Client: The target is a macro domain-containing protein from a Gemmatimonadota bacterium. Its site combines acidic loops, exposed arginines and a hydrophobic patch.

Target sequence: MIRVRVASLDAVEAEALLRPVNSNLLAVSAAGRAVEVGAGAPVRTRLESMGDLPVGGAVVTPAGELGADFLIHAVVQSSDEPVTQAGIRNALLNGLRRASEWEMRSLALPLLGTGAGNLDPDVAAEIMILVLREHLESHELPDAVTVVVANGYEEEIVLGVLERAAEADEVGRRAAGNGNALGEREGPEGTETRVPGEAGEEGDPGGREEP

Starting antibody Fv: VH: DVQLQESGPSLVKPSQTLSLTCSVTGDSITNLDSSWIRKFPGNRLEYMGYVDYDGDTYYNPSLKSRISITRDTSKNQYYLDLNSVTTEDTATYYCANRRGIYWGQGTLVTVSA VL: DIVLTQSPATLSVTPGNSVSLSCRASQSVIMALHWYQQKSHESPRLLIKAASFPMSGIPSRFSGSGSGTDFTLSINSVETEDFGMYFCQQSKGDLYTFGGGTKLEIK

Predicted complex (target, then binder):
């Protein structure tokens, strides 16, 4: 199940939180920095010991002082490689593979690429929902995913994408159930054709303290 | 800082409903998953259940339909109702967030005729 | 439900000696295993998150290890303030379960 929530990512309780990072595993947004600060210094020290990861890479650490058990750090950019739709897709896919390998049941994550990456929230949401649904076609976990957004505008966008995806699934199920003579529908295409717009506000702007 | 505090009766008769309140300060309960945990005589802890941030509940199967966890977001409080209590429900009851970062001080509830 | 079995039930130790507390899960919890301390007349306190991550303010003499089904809490050079109950708890299941506890007491 995929849900949307207006909240501060650093305040959300889940088995895992996923956050976008630079290749040096540093925060790329105010919301991501709040997660890093809330997790505490030992988590940052562990991240520093891991060295750099390429764009699309993902790594798991404990969540430290946060209300989650684990963090997944997904690399969406580097100093030489800006955020792209393909980079967001790969980072999320590899983040979800980490969640599945660790048998994480619940995952919370922000819109990826909307802050420093300049993706429009609707573009980010479409990429993310496509990847989430494709992942869950071949993996059982995580089966409870929450997209954490900063405001009602982003919430409405994500809800709209979820509704359109649910309608497409229903149409696809009916077509597949009616026979193979109509041709086969394999999952959605793996690539986006939409040009990213100017970025909206990324993630949660919040300053709420979390344990 | 987030603080939790239990309140309610210390004595409940068998077959009655045990009702407790957790008062939360320092954050909104809409930002927390809110749980109840109890400790029996003999030091066994039991996770009773929680209400998540959007109001959905999860209960320990051993408590089935006897338990209800509810909240009032306008008062920043959440509640435990445990129906049809017996002397085996005598315990110290704690409120806590789901992942155990914040705990109340606990309240002893004795079920006795 | 995931059952957690702690051993020993009671551990008597002279301050200054080191101890290990065991927690075994009925099925793999991977690393979703946490340790709590409860001193007399206090609420439980989260010591170790995710098998091996010490929480802020926890003395360095506490450490956690293990994965899957077998977990250990180690206390190097036990101090008098460490006596009390220790519980493991898993967070992999829909609802969390606790172990039966280990009482750490003065020998």
């Amino acid at each position: 199940m995929i849900r949307v929530r207006v909240a501060s990512l650093d305040a959300v309780e889940a088995e895992a939180l996923l956050r976008p990072v630079n290749s040096n595993l540093l925060a790329v947004s105010a919301a991501g920095r709040a997660v890093e600060v809330g997790a505490g210094a030992p988590v940052r020290t562990r991240l520093e010991s891991m060295g750099d990861l390429p764009v699309g890479g993902a790594v798991v650490t404990p969540a430290g002082e946060l209300g989650a058990d684990f963090l997944i750090h997904a690399v969406v950019q580097s100093s030489d490689e800006p955020v792209t739709q393909a980079g967001i897709r790969n980072a999320l896919l590899n983040g979800l593979r980490r969640a599945s390998e660790w048998e994480m049941r619940s995952l919370a994550l922000p819109l990826l690429g909307t802050g420093a990456g300049n993706l429009d929230p609707d573009v980010a949401a479409e990429i993310m929902i496509l990847v989430l649904r494709e992942h869950l076609e071949s993996h059982e976990l995580p089966d409870a995913v929450t997209v954490v957004v900063a405001n009602g505008y982003e919430e409405e966008i994500v809800l709209g994408v979820l509704e359109r995806a649910a309608e497409a699934d229903e149409v696809g199920r009916r077509a597949a159930g009616n026979g193979n003579a109509l041709g086969e529908r394999e999952g959605p295409e793996g690539t986006e054709t939409r040009v990213p717009g100017e970025a909206g506000e990324e993630g949660d702007p919040g300053g709420r303290e979390e344990p | 800082d987030v603080q939790l505090q239990e309140s309610g009766p210390s004595l409940v008769k068998p077959s009655q409903t045990l009702s407790l309140t957790c008062s939360v300060t320092g954050d909104s309960i809409t930002n927390l998953d809110s749980s109840w945990i109890r400790k029996f005589p003999g030091n066994r802890l039991e996770y009773m259940g929680y209400v998540d941030y959007d109001g959905d509940t999860y209960y320990n199967p051993s408590l089935k339909s006897r338990i209800s966890i509810t909240r009032d977001t306008s008062k920043n409080q959440y509640y435990l109702d445990l129906n049809s209590v017996t002397t085996e429900d005598t315990a110290t009851y704690y409120c806590a967030n789901r992942r155990g970062i914040y705990w109340g001080q606990g309240t002893l509830v004795t079920v006795s005729a | 439900d995931i059952v957690l079995t702690q051993s020993p039930a009671t551990l008597s130790v002279t301050p200054g000696n080191s101890v290990s507390l065991s927690c075994r899960a009925s099925q793999s919890v991977i690393m979703a295993l946490h340790w709590y301390q409860q001193k007399s007349h206090e609420s439980p306190r989260l010591l170790i998150k995710a098998a091996s991550f010490p929480m802020s303010g926890i003395p360095s003499r506490f450490s956690g290890s293990g994965s899957g089904t077998d977990f250990t809490l180690s206390i190097n050079s036990v101090e008098t303030e460490d006596f009390g109950m220790y519980f493991c708890q898993q967070s992999k299941g829909d609802l969390y379960t606790f172990g039966g506890g280990t009482k750490l007491e003065i020998k």

Consultant: All structures and binding outcomes here are computed, not measured. Numbering is sequential along each chain. Antibody residues are marked heavy or light; the rest are the target's. Each round is compared with the reference, the best design so far.

Client: What does heavy Y53L do? The tyrosine rests against Arg5.

Consultant: Predicted binding is weaker. Leucine only grazes Arg5, the antibody shifts, and heavy Asp52 loses its salt bridge to Arg3. Leucine's shape probably fits this spot poorly.

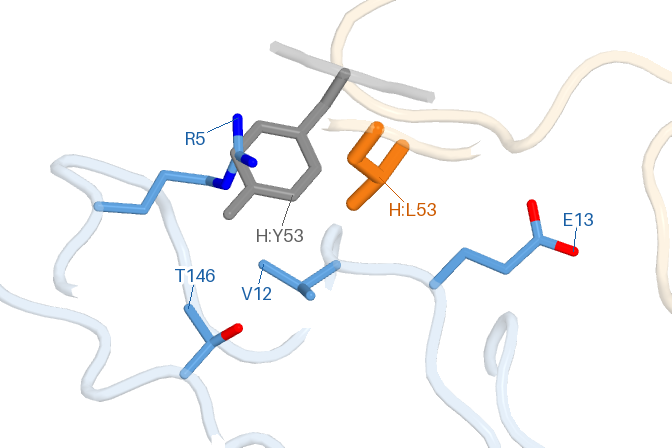
Heavy Y53L beside Arg5, Val12 and Glu13, with the old side chain gray, the new one orange and target residues blue. Dashes in these pictures mark polar contacts in a single prediction; only those that persist from model to model count as bonds in the text.

Client: And light K49M? This framework lysine hydrogen-bonds to the backbone of Gly64, Leu66 and Ala68.

Consultant: The calculation disfavors it. Methionine lies against Gly64 and Asp69 but cannot donate hydrogen bonds to backbone carbonyls, which likely explains the loss.

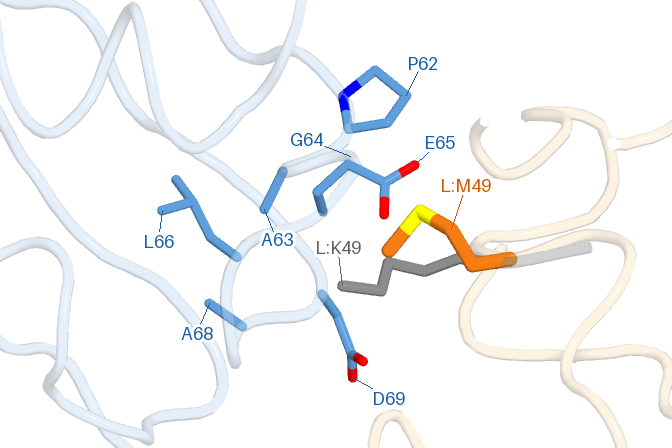
Light K49M near Gly64, Leu66, Ala68 and Asp69.

Client: What about heavy D54R with heavy R99H? The aspartate pairs with Arg3, while the arginine pairs with Asp69 and bonds to the Ala14 and Gly67 backbone.

Consultant: Predicted binding is far weaker, and no reliable pose emerges. Plausibly the new arginine repels Arg3, while histidine lacks the reach and steady charge for Asp69. Either could be responsible.

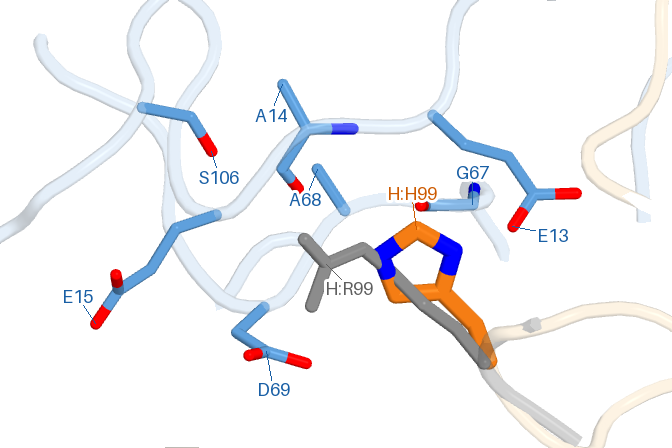
Heavy R99H, overlaid on the earlier pose, near Glu13, Ala14 and Asp69.

Client: Light A32P replaces an alanine lying against Phe70. How does it fare?

Consultant: It is computed to be highly unfavorable. Proline hardly reaches Phe70, and heavy Arg98 and Arg99 lose their backbone hydrogen bonds to Glu13. Its rigid ring may distort the loop and displace the antibody.

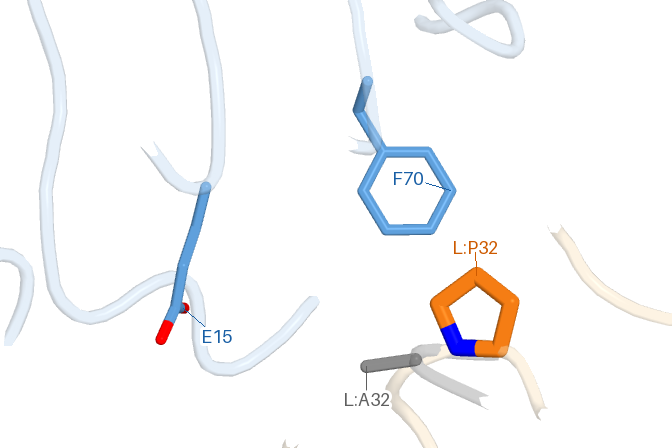
Light A32P beside Glu15 and Phe70.

Client: And light G93H with light D94W? Both original residues hold Arg105, the glycine through its backbone and the aspartate through a salt bridge.

Consultant: The pair is disfavored. Both links to Arg105 disappear, and tryptophan settles against Asp204, Pro205 and Glu210 in the target's tail. That tail looks flexible, so it may be a poor substitute.

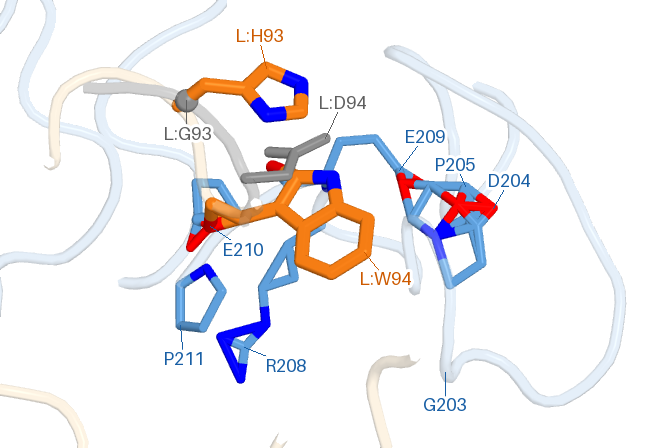
Light G93H and D94W near Asp204, Pro205 and Glu210, with the old binder overlaid on the new pose.

Client: What about heavy L32D with heavy D56T? The leucine skims Glu13, and the aspartate forms a salt bridge with Arg3.

Consultant: Predicted binding is essentially unchanged, so the starting design remains the reference. Threonine gives up the bridge, and the new aspartate sits near the like-charged Glu13. A new contact between heavy Arg98 and Gly67 may compensate.

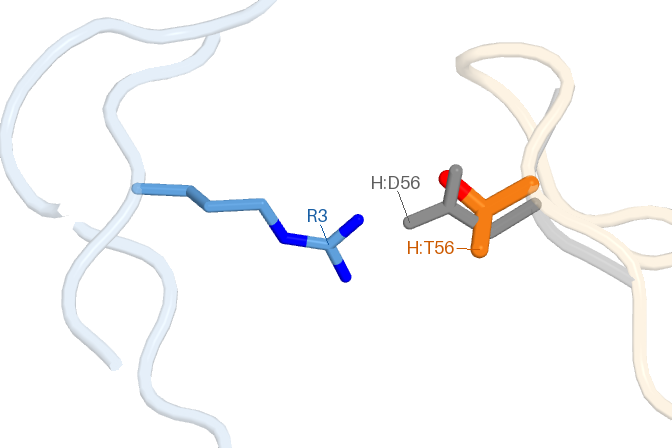
Heavy D56T beside Arg3, with the old binder overlaid on the new pose.

Client: Heavy R99P comes with light G93S, changing the arginine that pairs with Asp69 and the glycine bonded to Arg105. What follows?

Consultant: The calculation strongly disfavors them. Without a trustworthy pose, I can only infer that proline, uncharged and restrictive to the backbone, removes an anchor. The serine may also contribute.

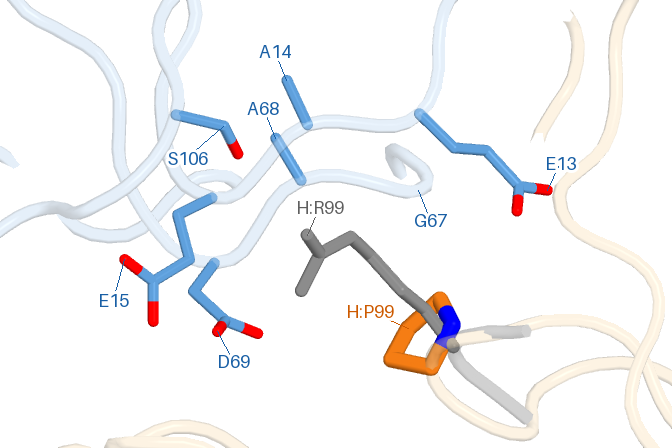
Heavy R99P near Glu13, Glu15 and Asp69.

Client: And heavy Y50H with heavy Y53F? The first tyrosine has no lasting target contact; the second leans on Arg5.

Consultant: Predicted binding is much stronger, and this becomes the reference. Phenylalanine meets both Arg3 and Arg5, while histidine finds no steady partner. In the shifted pose, heavy Arg98 nestles against Glu13 and Gly67. An aromatic face suits arginine, which may help, but neither mutation can be credited alone.

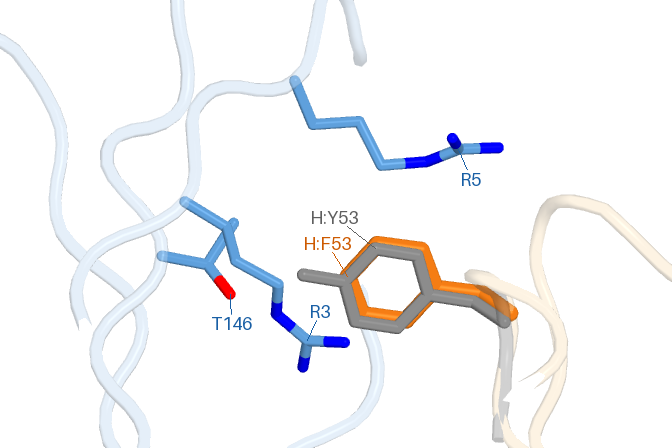
Heavy Y53F beside Arg3 and Arg5, with the old binder overlaid on the new pose.

Client: What of heavy R99K with light Y96F? The arginine now touches Ala14, Gly67 and Ala68 and pairs with Asp69. The tyrosine has no consistent contact.

Consultant: This is computed to be very unfavorable. Lysine keeps Gly67 and the Asp69 bridge but loses Ala14 and Ala68; phenylalanine stays unengaged. Charge alone seems insufficient without arginine's broad tip, though the light mutation could matter indirectly.

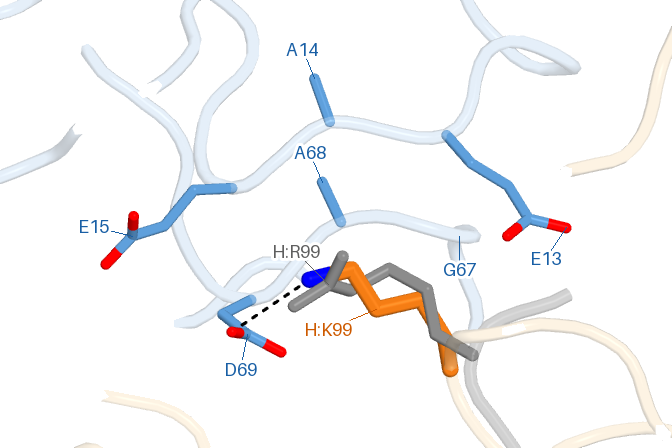
Heavy R99K near Ala14, Gly67 and Asp69, with the old binder overlaid on the new pose.

Client: How about heavy I101Y? The isoleucine just brushes Glu65 and Leu66.

Consultant: Predicted binding is much weaker. Tyrosine bonds to the Leu66 backbone and covers Gly67, but heavy Arg98 loses its hold on Gly67 and Glu13. The larger ring apparently displaces a more useful neighbor.

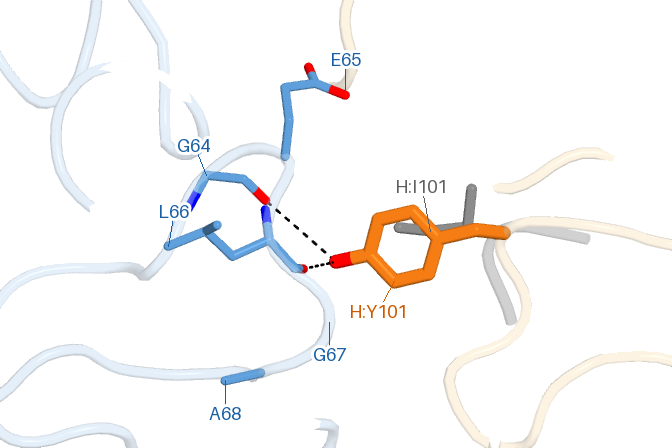
Heavy I101Y beside Glu65, Leu66 and Gly67.

Client: And heavy D33Y with heavy S35T? The aspartate touches Glu13 and makes a backbone hydrogen bond with it despite their like charges. The serine has no stable contact.

Consultant: They are heavily disfavored by the calculation. Tyrosine keeps the Glu13 contacts, and threonine gains none. Heavy Arg98 again loses its packing against Glu13 and Gly67, which may outweigh any relief from repulsion.

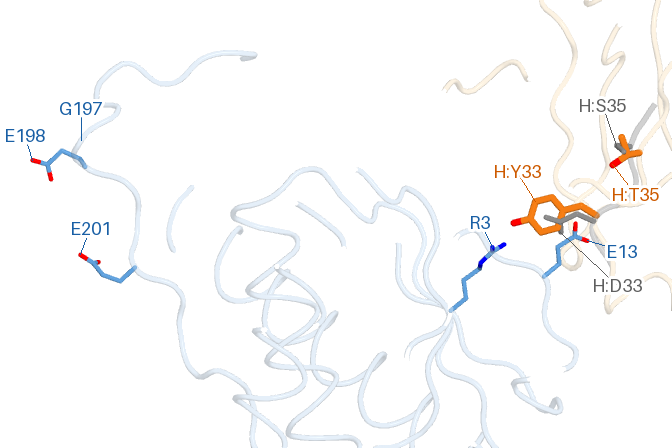
Heavy D33Y and S35T with Arg3, Glu13 and Glu198.

Client: What about heavy T30E with light D94R? The threonine has a backbone hydrogen bond to Arg5, and the aspartate pairs with Arg105.

Consultant: The combination is computed to be favorable and becomes the reference. Glutamate only skirts Arg5. The new arginine lies against Arg105, despite the like charge, and forms a salt bridge with Asp143. That bridge may pay for the lost contacts, but the two effects cannot be separated.

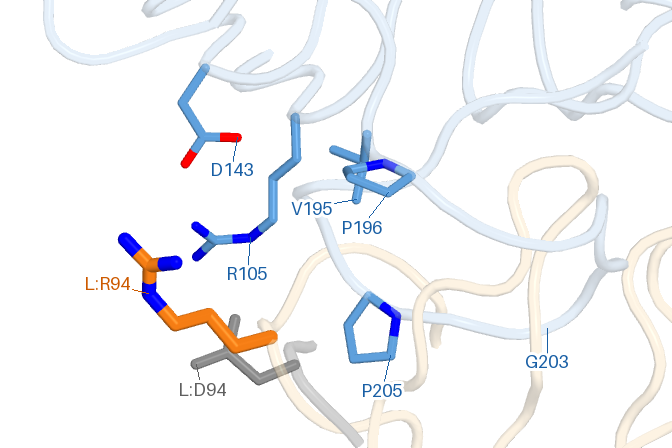
Light D94R near Arg105 and Asp143.

Client: Heavy H50Y restores a tyrosine, alongside heavy I101R. The histidine now touches Glu201 and Asp204, while the isoleucine still grazes Glu65 and Leu66. What happens?

Consultant: Predicted binding is weaker, so the reference stands. Tyrosine loses the tail contacts. Arginine pairs with Glu65, but heavy Arg98 lets go of Glu13. Both the lost histidine and crowding at heavy position 101 are plausible causes.

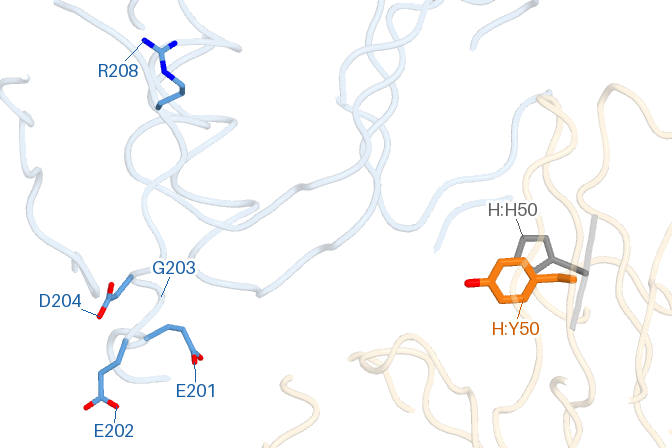
Heavy H50Y near Glu201 and Asp204.

Client: And heavy F53I? The phenylalanine sits against Arg3, Arg5 and Glu209.

Consultant: The calculation favors it, making it the reference. Isoleucine stays against Arg5 and adds a backbone hydrogen bond to it. Heavy Asn31 gains bonds to Arg5 and the Glu13 backbone, although heavy Asp52 loses its Arg3 bridge. Since leucine is disfavored here in the starting design, branching close to the backbone may seat the loop better, or the intervening mutations may change what fits.

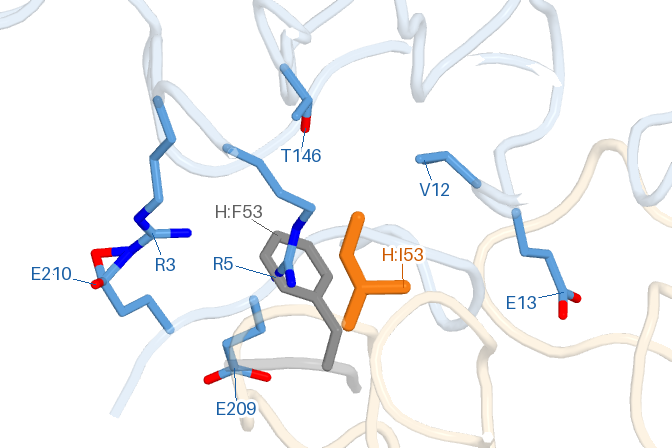
Heavy F53I near Arg3, Arg5 and Glu13.

Client: Which design comes out best overall?

Consultant: The one carrying heavy T30E, Y50H and Y53I with light D94R. Its predicted binding is far stronger than the starting design's, and its interface is modeled with confidence.

Final sequence: VH: DVQLQESGPSLVKPSQTLSLTCSVTGDSIENLDSSWIRKFPGNRLEYMGHVDIDGDTYYNPSLKSRISITRDTSKNQYYLDLNSVTTEDTATYYCANRRGIYWGQGTLVTVSA VL: DIVLTQSPATLSVTPGNSVSLSCRASQSVIMALHWYQQKSHESPRLLIKAASFPMSGIPSRFSGSGSGTDFTLSINSVETEDFGMYFCQQSKGRLYTFGGGTKLEIK

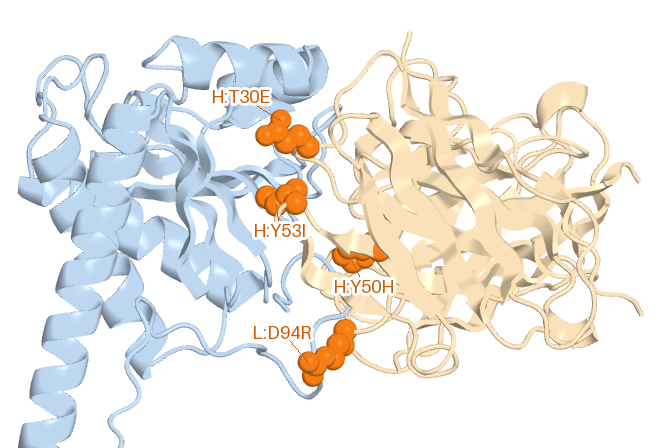
The final complex, with the target pale blue, the binder pale orange and side chains that differ from the start as orange spheres.

Client: So what does this target want from a binder?

Consultant: The predictions favor arginine at heavy 99, reaching Asp69 and the surrounding loops, and lysine at light 49, donating hydrogen bonds to the target backbone. They favor keeping light Ala32 against Phe70, within a hydrophobic contact where light Ile30, Met31 and Phe53 collectively cover Trp102, Phe70 and Pro62.

Against Arg5, isoleucine does best at heavy 53. Heavy His50, heavy Glu30 and light Arg94 are supported only as members of pairs. Some outer salt bridges, including heavy Asp56 to Arg3, appear dispensable.

The predictions argue against proline at light 32, methionine at light 49, replacing heavy Arg99, and probably bulky residues at heavy 33 or 101. A new contact seems a poor trade when it pulls heavy Arg98 away from Glu13 and Gly67.